# Side-chain requirements of a minibinder for cyclic pyranopterin monophosphate synthase

This site on cyclic pyranopterin monophosphate synthase from Pseudomonadota poses a mixed chemical problem. A strand edge offers backbone hydrogen bonds, while the helical surface beside it exposes hydrophobic side chains bordered by charges of both signs. The starting minibinder, built from one strand and three helices, spans both surfaces.

Target sequence: MTQLTHFDTAGQAHMVDVGDKASTHRVAVATGTITMQPATFTLVRDGSAKKGDVIGIARVAAIMATKRTADLIPLCHPIGLTKVAVEFALDEATATVACTVRTETRGQTGVEMEALTGVQVALLTIYDMCKAVDRGMVIGNVKLLEKHGGKSGDWVAAG

Starting binder sequence: GINESLEVFNEQDLKELARELIKKNGVKNEAGMQELIEVLAPYLMPDDLAFIERLMKEILAEQ

Folding the sequences together gives this model.
Amino acid sequence: MTQLTHFDTAGQAHMVDVGDKASTHRVAVATGTITMQPATFTLVRDGSAKKGDVIGIARVAAIMATKRTADLIPLCHPIGLTKVAVEFALDEATATVACTVRTETRGQTGVEMEALTGVQVALLTIYDMCKAVDRGMVIGNVKLLEKHGGKSGDWVAAG
Amino acid sequence: GINESLEVFNEQDLKELARELIKKNGVKNEAGMQELIEVLAPYLMPDDLAFIERLMKEILAEQ
């Protein structure tokens, strides 16, 4: 209802037969980073003893969070994701961990929020696991990289 | 492309995630599994934690 009131013209009407398409394949890709001290980075990279498998834990948390996005973002409706992919890239030179989340569904609603939520939860998990040794870690550069499918078509970040 | 992405479509894919986690964390038995569950607990909703624990138990029983 509310989205229709944001478009107040019949111009949307002669594109309307797109609405007869029951479900489309929808994809979103989001990314973000957490930057830390070199010593903290070594602990994360090596999976050292006391902290355990920080990246592995963050991956599980991120995947499950994508499925719980509607619980965290009240205006998002629950979506049956058909695919979630989480990638971590570790850059020793900058002591930075990048997380990239790809979400997919076959449905009528985009999955951008699910991808963004997955990224945020991954990075927050890394922060929480390592905060005792590095409270100064910086989460940043959280953004959508791509979205595909749906009436509005494809979007790819240009910078 | 995504290099070390884990694709999850269904419960079987989540079981493969649990299997990878067991392997990476050197879980060999129930005690090791419970230690891993305790590490996961702060980061998962209770129902999600119970679900992952169930999958891990199934995997250990297969060994």
């Amino acid at each position: 209802m509310t989205q229709l009131t944001h478009f107040d013209t019949a111009g949307q009407a002669h594109m309307v037969d797109v609405g007869d398409k029951a479900s489309t394949h929808r994809v979103a890709v989001a990314t973000g980073t957490i930057t830390m001290q070199p010593a903290t980075f070594t602990l994360v990279r090596d999976g050292s003893a006391k902290k355990g498998d920080v990246i592995g834990i963050a991956r599980v948390a991120a995947i499950m969070a994508t499925k719980r996005t509607a619980d965290l973002i009240p205006l998002c409706h629950p979506i049956g994701l058909t695919k979630v992919a989480v990638e971590f890239a570790l850059d020793e030179a900058t002591a930075t961990v990048a997380c990239t989340v790809r979400t997919e569904t076959r449905g009528q609603t985009g999955v951008e929020m699910e991808a963004l939520t997955g990224v945020q939860v991954a990075l927050l998990t890394i922060y929480d696991m390592c905060k005792a040794v590095d409270r100064g870690m910086v989460i940043g550069n959280v953004k959508l990289l791509e979205k595909h499918g749906g009436k509005s078509g494809d979007w790819v970040a240009a910078g | 492309g995504i290099n070390e992405s884990l694709e999850v479509f269904n419960e079987q894919d989540l079981k493969e995630l649990a299997r990878e986690l067991i392997k990476k964390n050197g879980v060999k038995n129930e005690a090791g599994m419970q230690e891993l569950i305790e590490v996961l607990a702060p980061y998962l909703m209770p129902d999600d934690l119970a679900f992952i624990e169930r999958l891990m138990k199934e995997i250990l029983a297969e060994q």

All structures and outcomes here are computed rather than measured, and real binding may differ. Each variant is compared with the baseline, the best design up to that point. Mutations are always in the binder, and target residues are identified as such.

1. Ser5 to Thr leaves the prediction essentially unchanged and is not kept. On the binder strand, serine only grazes target Val86, whereas threonine rests against target Glu87. This contact brings no evident advantage.

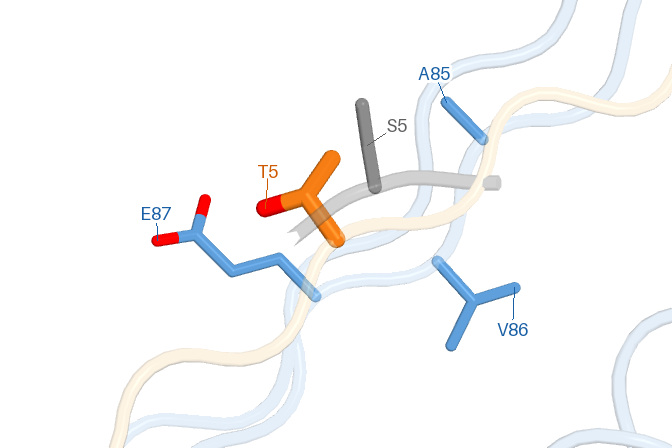
Ser5 to Thr near target Ala85, Val86 and Glu87, with the old side chain in gray, the new one in orange and target residues in blue. Dashes in these pictures mark polar contacts in a single prediction; the text goes by what most predictions agree on, which may be fewer bonds.

2. Val8 to Glu comes out level with the baseline, which stays. Valine pairs its backbone with that of target Val84. With glutamate the binder shifts and this residue lies against target Gly80, so a different arrangement may offset the loss of the old one.

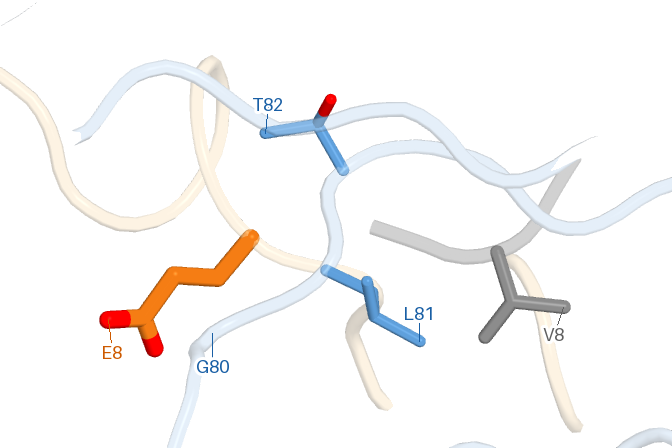
Val8 to Glu near target Gly80, Leu81 and Thr82, with the old binder laid onto the new pose.

3. Asp48 to Tyr is predicted to destabilize the complex severely and is dropped. In the third helix, aspartate touches target Met64 and forms a salt bridge with target Arg68. The tyrosine variant cannot be placed reliably, so its contacts are unknown. Lost charge and added bulk are both plausible causes.

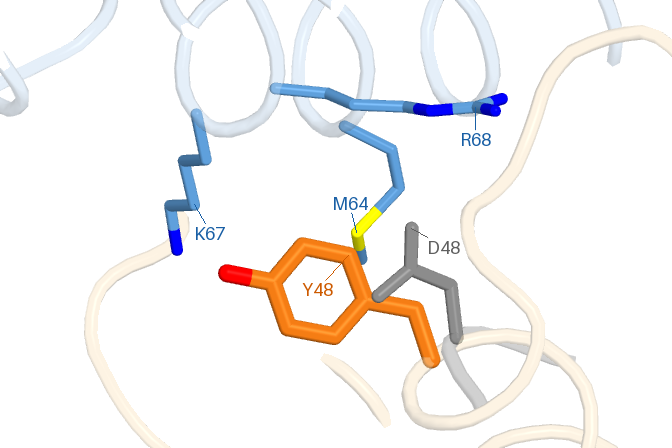
Asp48 to Tyr beside target Met64, Lys67 and Arg68.

4. With Glu4 to Thr and Leu6 to Phe together, the modelled interface improves greatly, and this variant becomes the baseline. Threonine keeps the backbone hydrogen bond to target Arg59, adds a further hydrogen bond to it, and pairs with the backbone of target Phe88. Where leucine made only glancing contacts, phenylalanine lies against target Arg59 and pairs with the backbone of target Val86. Binder Asn3 also gains a hydrogen bond to target Glu87 and contact with target Ala89. Both new residues suit an extended backbone, so longer strand pairing is a likely explanation, although neither mutation can be credited alone.

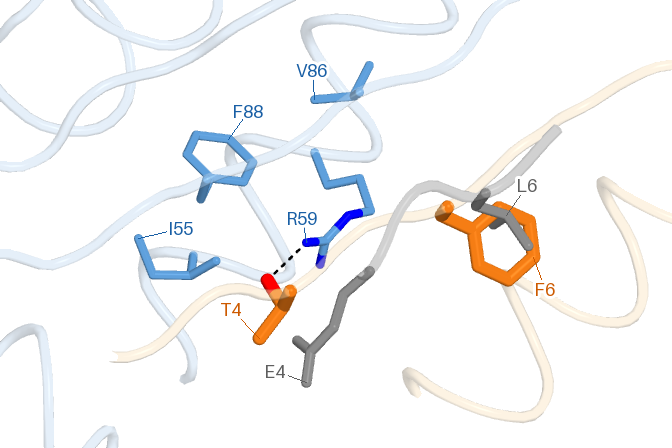
Glu4 to Thr and Leu6 to Phe among target Ile55, Arg59, Val86 and Phe88.

5. Phe9 to Arg is predicted to stabilize the complex and is carried forward. Both residues, in the loop after the strand, lie against target Lys83, and arginine brings a like charge close to it. These contacts do not explain the gain. A flexible polar chain may simply suit this loop better than an aromatic ring.

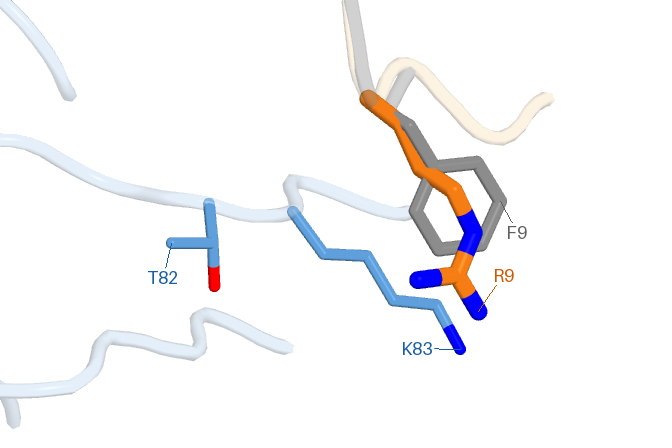
Phe9 to Arg next to target Thr82 and Lys83.

6. Asn3 to Met combined with Leu21 to Tyr comes out behind in the prediction, and neither is kept. Methionine still touches target Glu87 and Ala89 but loses the hydrogen bond to the glutamate. In the first helix, tyrosine retains leucine's contacts with target Gly56 and Ile57 and reaches target Asp53, while binder Ile52 loses contact with target Val60. The missing bond, the larger ring or both could be responsible.

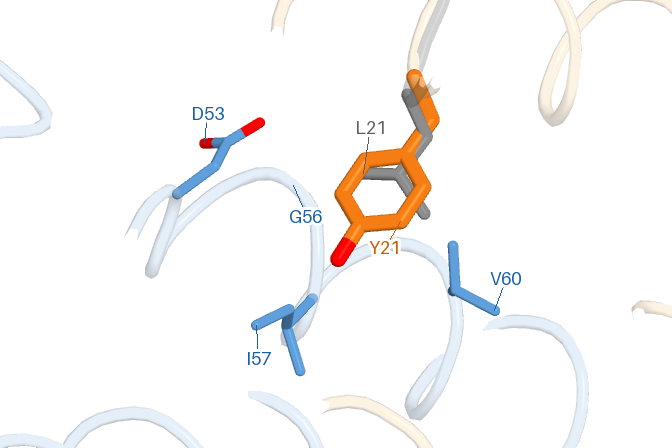
Leu21 to Tyr facing target Asp53, Gly56, Ile57 and Val60.

7. Arg9 to Gln makes no appreciable difference to the prediction, so arginine stays. Glutamine keeps the contact with target Lys83 without the like charge. This suggests that the earlier gain does not depend on a positive residue.

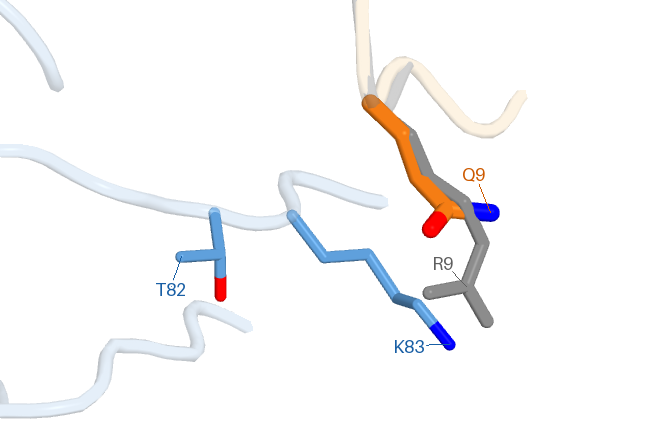
Arg9 to Gln next to target Thr82 and Lys83.

8. After Lys24 to Arg, the modelled interface holds steady, and lysine is retained. Either residue reaches from the first helix to form a salt bridge with target Asp53, which appears to accept both cationic groups.

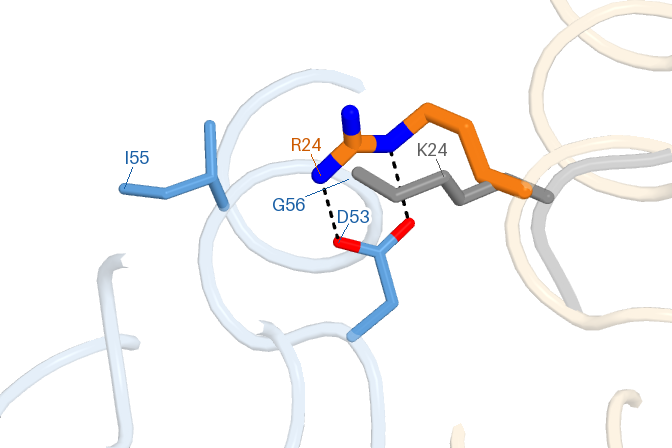
Lys24 to Arg near target Asp53, Ile55 and Gly56.

9. Tyr43 to Lys is predicted to destabilize the complex and is discarded. From the second helix, tyrosine nestles among target Ile57, Thr125, Asp128 and Met129 and hydrogen-bonds to the aspartate. Lysine forms a salt bridge with that aspartate and still touches the threonine, but loses the isoleucine and methionine. The charge pair apparently cannot replace the ring's broad contact.

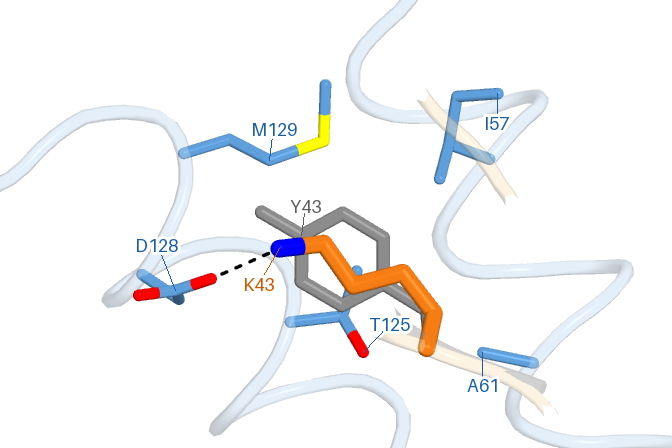
Tyr43 to Lys among target Ile57, Ala61, Thr125, Asp128 and Met129.

10. Ile52 to Val comes out about even in the prediction and is not adopted. Isoleucine, in the third helix, rests on target Val60, whereas the shorter valine only brushes target Val60 and Met64. Binder Leu14 and Phe51 gain contact with that methionine, which may compensate.

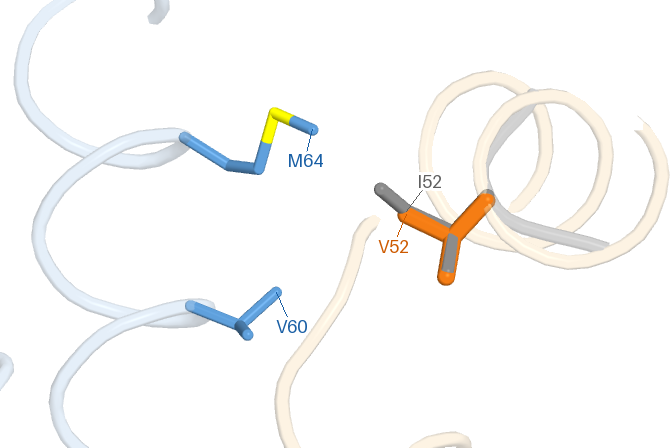
Ile52 to Val facing target Val60 and Met64.

11. Leu36 to Ile has little effect on the modelled interface, and the baseline stands. Leucine, in the second helix, scarcely reaches target Ile57, and isoleucine makes no consistent target contact. The position seems peripheral to the interface.

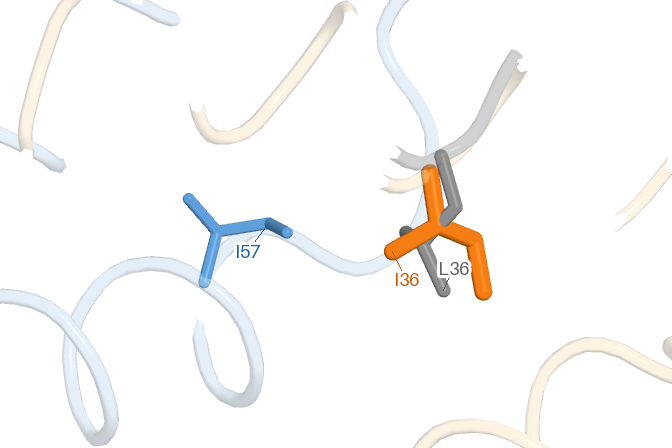
Leu36 to Ile near target Ile57.

12. With Tyr43 to Phe, the modelled interface deteriorates, so tyrosine remains. The ring still contacts target Ile57, Thr125, Asp128 and Met129, but without a hydroxyl it loses the hydrogen bond to the aspartate. Taken with the lysine variant, this implies that the site favors both the ring and its polar tip.

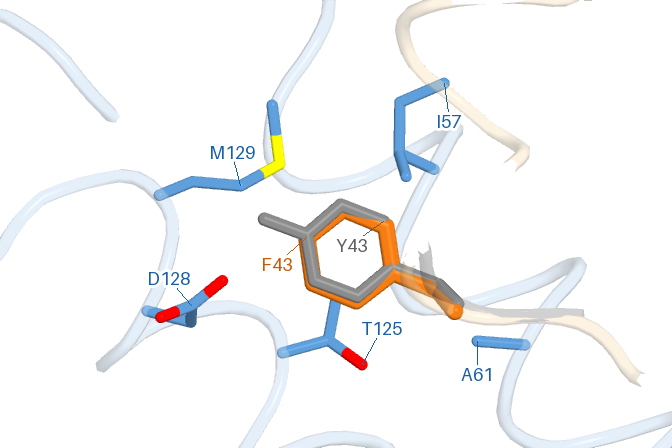
Tyr43 to Phe among target Ile57, Ala61, Thr125, Asp128 and Met129.

13. Arg9 to Tyr falls behind in the prediction and is not kept. Tyrosine maintains contact with target Lys83, removes the like charge and adds a hydrogen bond, so the contacts do not account for the loss. The result does fit a pattern in which both aromatic residues tried here trail arginine and glutamine.

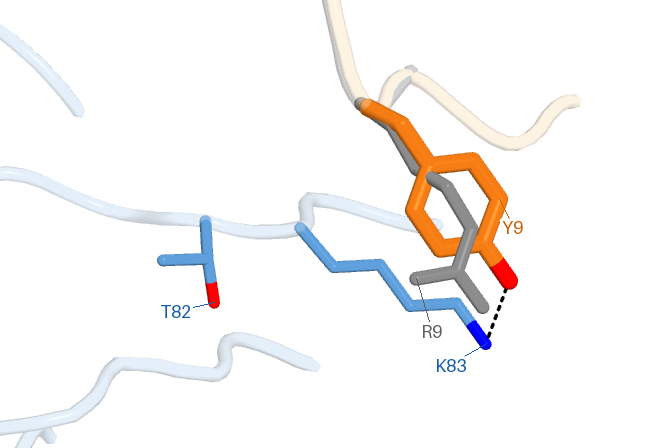
Arg9 to Tyr next to target Thr82 and Lys83.

14. Leu17 to Phe together with Leu40 to Phe is predicted to destabilize the complex strongly, and both leucines stay. Position 17, in the first helix, still contacts target Arg59 and Val60, and position 40, in the second, still contacts target Ile57 and Val60. Binder Leu14 and Phe51 even gain contact with target Met64, leaving the decline unexplained by contacts alone. Two rings may crowd the space around target Val60, but their separate effects are unknown.

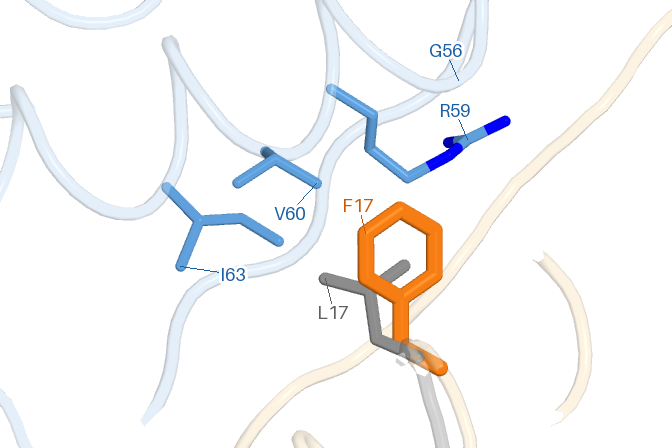
Leu17 to Phe facing target Gly56, Arg59, Val60 and Ile63.

15. Leu44 to Trp comes out far behind in the prediction and is rejected. Leucine, in the loop after the second helix, covers target Val60 and Met64. Tryptophan trades the methionine for target Ala61. Binder Leu21 gains target Val60, but binder Leu17, Val39 and Leu40 lose target Arg59, Ile57 and Val60, respectively. The bulky indole probably disturbs the fit of neighboring side chains.

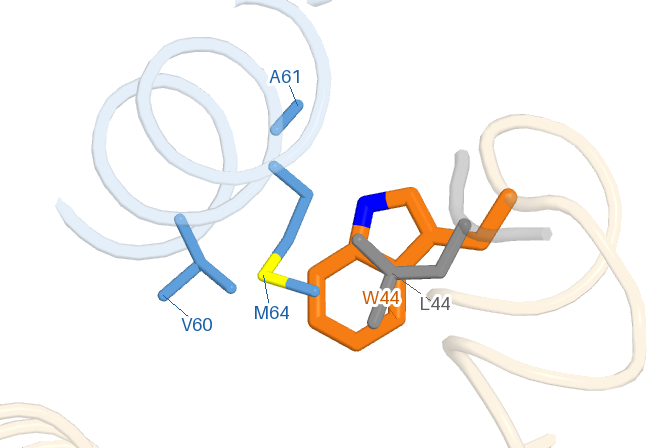
Leu44 to Trp beside target Val60, Ala61 and Met64.

16. Leu14 to Phe leaves the modelled interface about as favorable as before and is not adopted. Leucine, in the first helix, skims target Ile63 and Met64, while phenylalanine engages both and also target Lys67. Binder Phe51 gains target Met64, binder Leu21 gains target Val60, and binder Ile52 switches from that valine to the methionine. There appears to be room for a ring, but no net benefit.

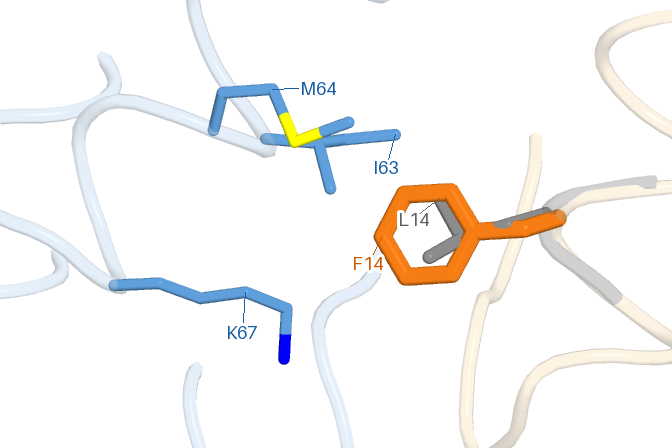
Leu14 to Phe facing target Ile63, Met64 and Lys67.

The best design is variant 5, which carries Glu4 to Thr, Leu6 to Phe and Phe9 to Arg. It comes out far ahead of the start in the prediction, and its interface is modelled with confidence.

Final binder sequence: GINTSFEVRNEQDLKELARELIKKNGVKNEAGMQELIEVLAPYLMPDDLAFIERLMKEILAEQ

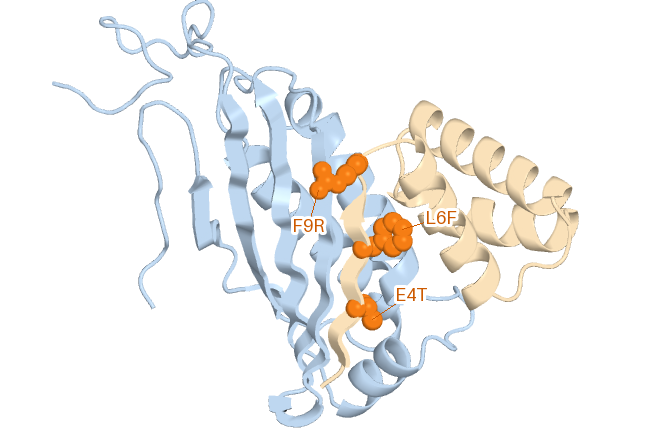
The whole final complex, with the target in pale blue, the binder in pale orange and side chains that differ from the start as orange spheres.

The predictions favor a binder strand whose positions 2, 4, 6 and 8 pair with the backbone of target Leu90, Phe88, Val86 and Val84. Binder Thr4 and Phe6 are favored as a pair, both engaging target Arg59. At binder position 9, a flexible polar residue fares better than an aromatic one.

Over target Ile57, Val60 and Met64, the favored surface is aliphatic, with leucines at binder positions 17, 21, 40 and 44. Aromatic replacements there are best avoided, although only position 44 is tested alone. Around this patch, the predictions favor tyrosine at binder position 43, with both ring and hydroxyl, and aspartate at 48 opposite target Arg68. Either lysine or arginine serves at binder position 24 opposite target Asp53, while the changes tried at 5, 8, 14, 36 and 52 are tolerated without predicted gain.